The site on the heme-degrading monooxygenase HmoA from Thermosporothrix poses a mixed chemical problem. Aromatic side chains and a strand edge lie beside helices rich in lysine, arginine and histidine, so a binder must deal with greasy surface, backbone hydrogen bonding and charge together.

Target sequence: MFIMQASFEVARQFEDRMQAKYRKDREAIKEAEGNIAYECWRREHDTTVEYVFVSKWEQEADFKKWISRDAHKQEHREQIQRRRAGEDDGFSVKKVLHSFELFV

The starting design, a 79-residue minibinder: MSELERELEELRERNAAFREFVLLLWAFGFVGGKGSVVVVENDNTYEYTAAQIRELEERLEEMEEAEEELEEEIRRERQ

The predicted pose of the binder on its target:
Amino acid sequence: MFIMQASFEVARQFEDRMQAKYRKDREAIKEAEGNIAYECWRREHDTTVEYVFVSKWEQEADFKKWISRDAHKQEHREQIQRRRAGEDDGFSVKKVLHSFELFV
Amino acid sequence: MSELERELEELRERNAAFREFVLLLWAFGFVGGKGSVVVVENDNTYEYTAAQIRELEERLEEMEEAEEELEEEIRRERQ
């Protein structure tokens, strides 16, 4: 079992984006081959909020297929285009990616 | 016709590992403005600044543009 943990620390004004992304991906991931589980953890800090997206996969290759899907590539391209067009609204995040194996 | 398709496949193969790496940095989205991405892998920790990520994205875009050029050429030859 391969586990990907993606943590994001964001200013409170940007929480809705984190929640919307989780809800969208929660629906999309139901169609993903090899996905075992997907969940979102939330913790408040003084001025920020921490969101952790945890996905569990039968194999690392299933996760690699997930990040290579057309919808993900398209979202990435759209973000790049918006940034270059000056439509960036100052959203800033520290993102940390950790991978794990299930210990049994 | 099959020559162009072979060239496209070879180009995609050369680009595959780099594309996968950039998509990993963008896993679950949100690579923005002044932020950074930290990747922890085994005993190693790698941090990529927003500027470094932009450079990686520009390089990926160039690779994708080259692939798109071949795809268009293939479509034109099939008409």

All structures and outcomes here are computed: a model's score for the interface, with no experiment behind it, decides each verdict. Mutations are always in the binder, and each variant is compared with the working design, the best so far.

What does L25R/V38F/E61T do to the starting design?

Prediction: The variant is far less likely to bind, by the model, and has no reliable pose. Originally, binder V38 pairs its backbone with target K95 and L97, L25 hydrogen-bonds through its backbone to K95, and E61 forms a salt bridge with target R84. Threonine cannot keep that bridge, and phenylalanine may crowd the paired strands.

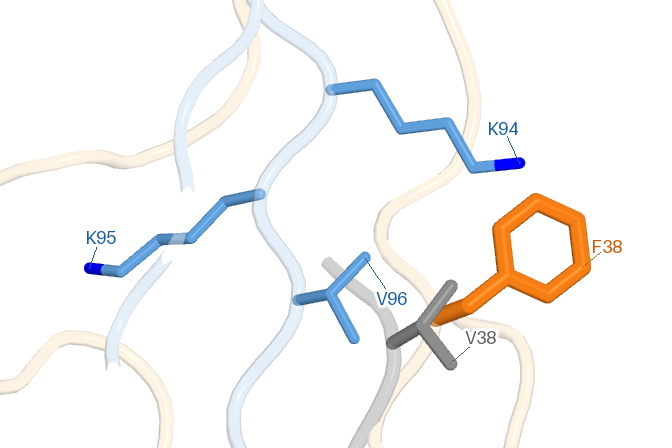
V38F, laid onto the earlier pose near target K94, K95 and V96, with the old side chain gray, the new one orange and target residues blue. Dashes in these pictures mark polar contacts in a single prediction; only those that persist from model to model count as bonds in the text.

How does L23N/A27L fare?

Prediction: Predicted affinity decreases sharply. Binder L23 starts against target S68, H72 and K73, while A27 offers a backbone hydrogen bond to K95. The variant cannot be placed confidently, so contacts do not explain the drop.

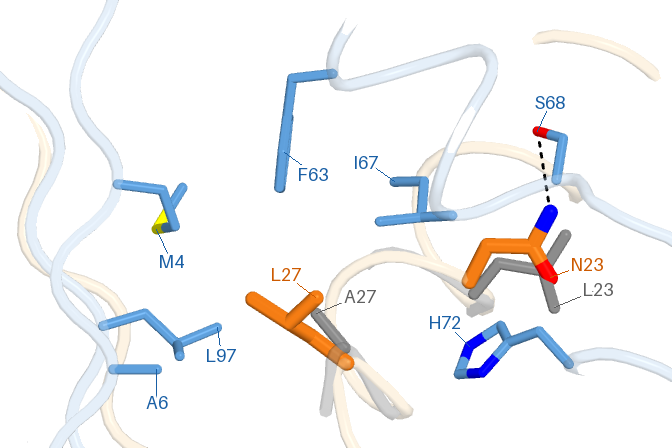
L23N/A27L with target M4, F63, I67, S68 and H72.

What comes of E20Q/W26Q/G32M?

Prediction: It is inferior by the score. Binder Q20 gives up the salt bridge to target K64 and hydrogen-bonds to S68. Glutamine at 26 covers less than tryptophan, losing packing against target H72, E75 and Q79, and M32 only grazes the surface. Lost charge pairing and coverage may both matter.

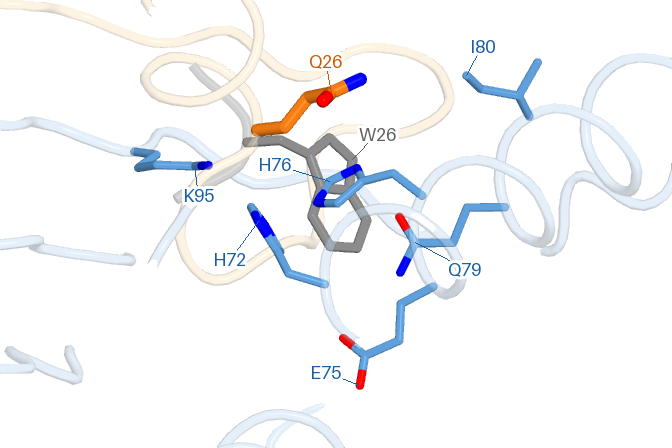
W26Q with target H72, E75, H76 and Q79.

What about A27L/E57Q?

Prediction: By the model, binding becomes less likely. Binder L27 reaches target F63, which binder F28 leaves. Q57 hydrogen-bonds to target H76, Q79 and R83, but neutral bonds may not make up for the glutamate's salt bridge with R83.

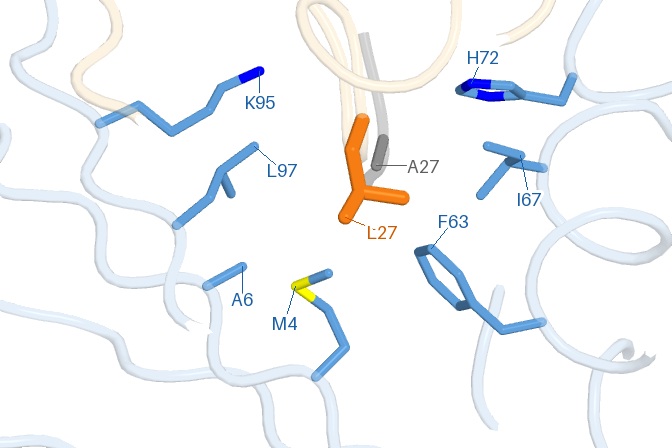
A27L with target M4, F63 and K95.

How does the interface respond to V31N/G32H/V40H?

Prediction: Predicted affinity decreases. Binder N31 stays marginal, H32 settles against target Q79, and H40 keeps the backbone pairing with L97 while adding a hydrogen bond to H98. These contacts do not account for the decline.

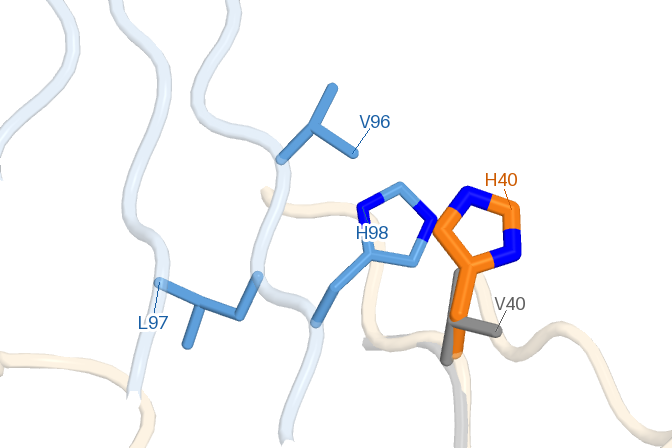
V40H with target V96, L97 and H98.

What is the effect of L23Q/L24I?

Prediction: The score rates this variant inferior. Binder Q23 hydrogen-bonds to target S68 but leaves H72 and K73. Position 24 moves from target F63 and L97 to I67, suggesting that isoleucine, branched nearer the backbone, fits that hydrophobic patch less well.

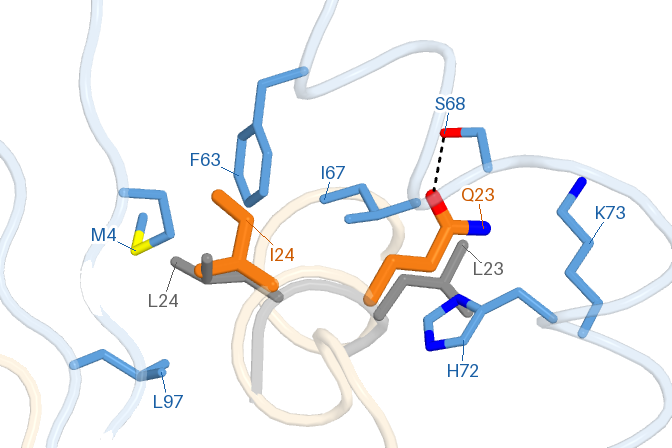
L23Q/L24I with target F63, I67, S68 and L97.

Where does E20K/F30N/S36H lead?

Prediction: The model finds it much less likely to bind and settles on no pose. K20 puts a positive charge where glutamate pairs with target K64, and N30 removes a ring that rests against target F8, R17, M18, K21 and F91. H36 enlarges a residue paired with the target strand. Any of these could contribute.

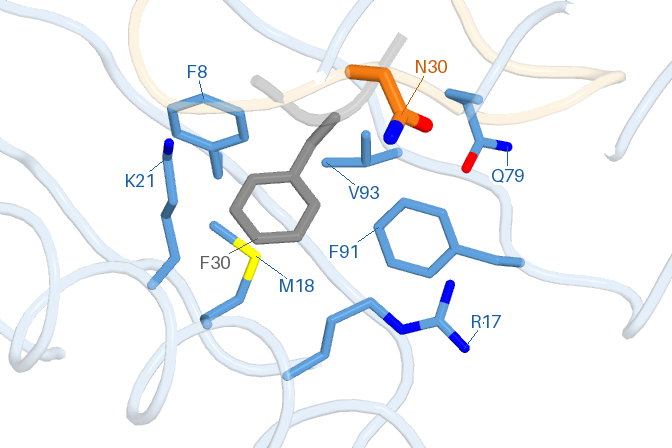
F30N with target F8, R17, M18, K21 and F91.

What happens with L23N/E64Y?

Prediction: Predicted affinity increases, and this becomes the working design. Binder N23 trades leucine's contacts for packing against target I67 and a hydrogen bond to S68. Glutamate at binder position 64 hardly reaches target R77, whereas tyrosine lies against both K73 and R77. An aromatic face suits such long, positive side chains, though the two mutations share the credit.

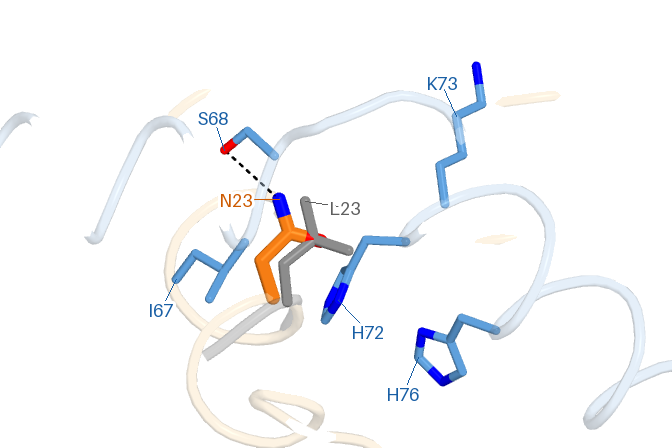
L23N with target I67, S68, H72 and K73.

How does F28L/K34H/V39M compare?

Prediction: It is far inferior by the score, with no dependable pose. Binder F28 sits among target F8, Y38, F53 and W66, an aromatic pocket that leucine may fill poorly. Binder K34 and V39 make only glancing contact, which points to F28L without isolating it.

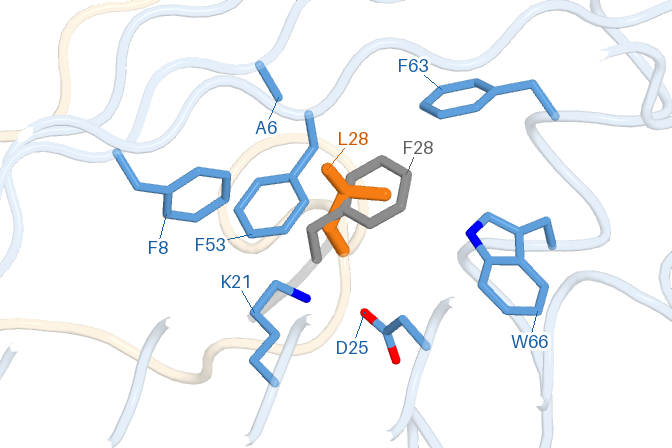
F28L with target A6, F8, F53 and W66.

What follows from E41Q/E57Q?

Prediction: Predicted affinity decreases steeply, and the pose is uncertain. Binder E41 has no steady target partner, but E57 touches target H76 and I80 and forms the R83 salt bridge. Removing two negative charges plausibly weakens attraction to this basic site.

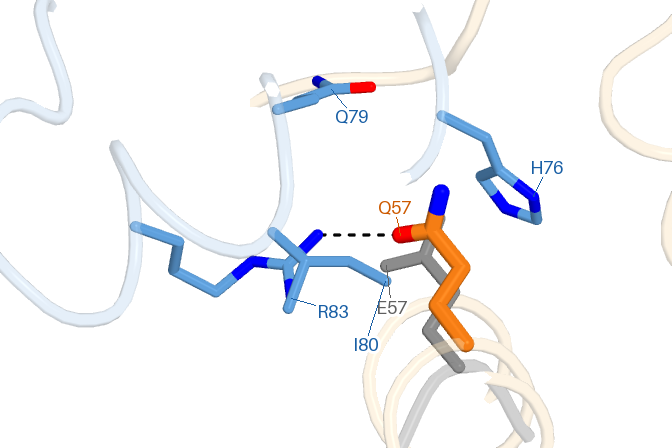
E57Q with target H76, Q79, I80 and R83.

And R54W/E57Q?

Prediction: This variant is less likely to bind, by the model. Binder W54 spreads over target Q79, I80 and R83, where arginine touches only R83. Q57 keeps its I80 contact but loses H76 and the salt bridge. E57Q has now accompanied a decline with different partners, suggesting that the charge matters.

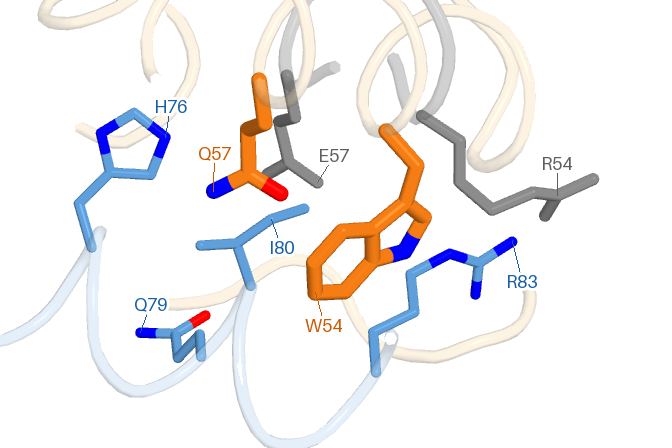
R54W/E57Q with target H76, Q79, I80 and R83.

What does W26E/A27L/R54F bring?

Prediction: The variant is superior by the score and becomes the working design. Binder E26 gives up tryptophan's contact with target Q79 but hydrogen-bonds to H72 and H76, good partners for a carboxylate. L27 adds hydrophobic packing against target M4 and F63. F54 keeps the R83 contact without placing a positive charge beside it. Binder F30 meanwhile leaves target F8, R17 and M18. No mutation earns the credit alone, and the earlier declines with A27L suggest that its effect depends on context.

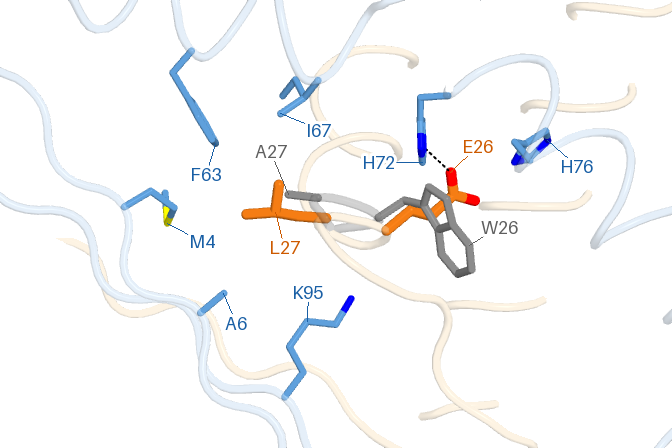
W26E/A27L with target M4, F63, H72 and H76.

What changes with G35A/F54R?

Prediction: Predicted affinity decreases. Binder A35 loses glycine's backbone hydrogen bond to target S92, and binder E26 loses H72. Arginine at 54 still touches target R83. The loop may need glycine's flexibility, or the like charges may repel.

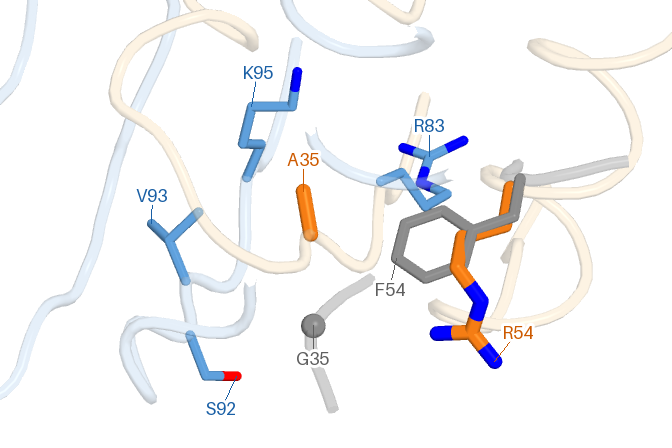
G35A/F54R with target R83, S92, V93 and K95.

How does E20D/V38D/E58V turn out?

Prediction: By the score, it is greatly inferior. The shorter binder D20 loses target K64 and bonds to S68, while V58 loses the R84 salt bridge. D38 keeps the strand pairing and gains a bridge to target K94, but binder E57 loses its bridge to R83. The lost charge pairs may outweigh the new ones.

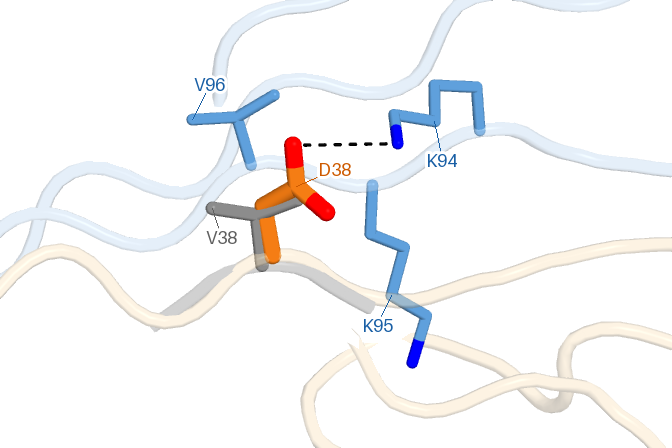
V38D with target K94, K95 and V96.

What does the model make of N23E/F54Y/L60I?

Prediction: Binding is far less likely, by the model, and no clear pose emerges. Binder N23 hydrogen-bonds to target S68 and the I67 backbone, and glutamate lacks its amide donor. The other mutations alter binder F54, against target R83, and L60, against H76, so the cause stays open.

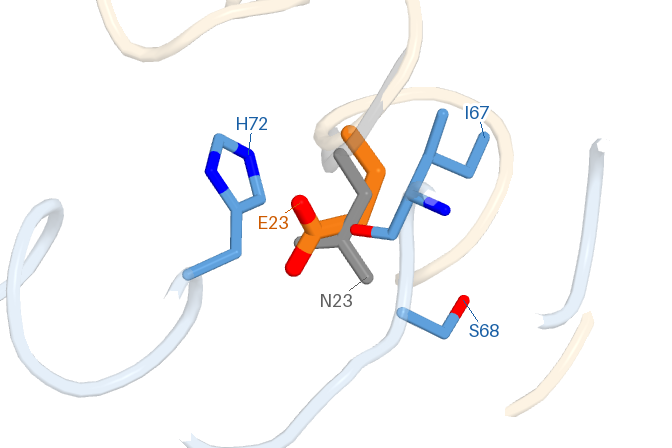
N23E with target I67, S68 and H72.

What results from E61P/E67Y/E68D?

Prediction: Predicted affinity decreases greatly, again without a trustworthy pose. Binder E61 and E68 both form salt bridges with target R77, while binder E67 only brushes K73. Proline removes one charge and probably distorts the helix, and aspartate shortens the other's reach.

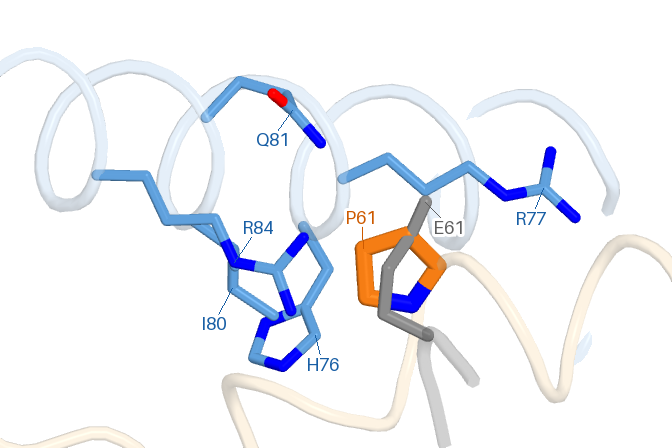
E61P with target H76, R77, I80 and R84.

The best design overall carries L23N/W26E/A27L/R54F/E64Y. It is far superior to the start by the score, and its interface is predicted with confidence.

Final sequence: MSELERELEELRERNAAFREFVNLLELFGFVGGKGSVVVVENDNTYEYTAAQIFELEERLEEMYEAEEELEEEIRRERQ

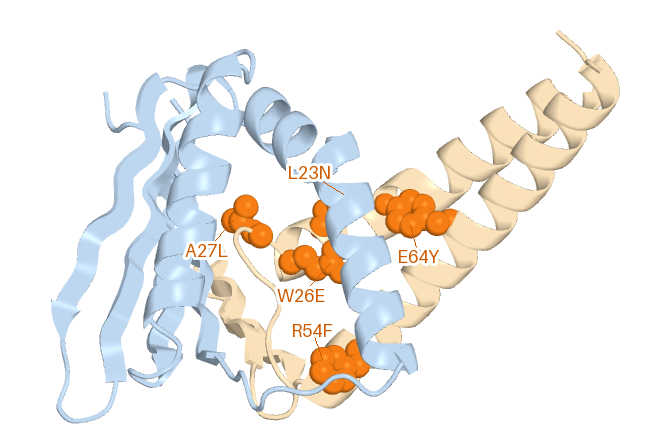
The final complex, with the target pale blue, the binder pale orange and side chains that differ from the start as orange spheres.

What, then, does this target want? Since mutations always come in groups, preferences at single positions are inferences. The predictions favor a hydrophobic anchor: binder L24 and L27 against target F63, and aromatic F28 among target A6, F8, Y38 and F53. Beside it, binder S36, V38 and V40 pair their backbone with target V93, K95 and L97, following a loop with glycine at 35.

Along the target helices, they favor asparagine at binder position 23 for target I67 and S68, glutamate at 26 for H72 and H76, and aromatic rings at 54 and 64 for R83, K73 and R77. Binder glutamates 20, 57, 58, 61, 65 and 68 meet the positive charges of target K64, R77, R83 and R84.

The predictions argue against neutralizing, shortening or reversing those acids, removing the rings at binder positions 28 and 30, and putting proline in the second helix. Extra contacts alone are no guarantee of higher predicted affinity, especially when a salt bridge is given up for them.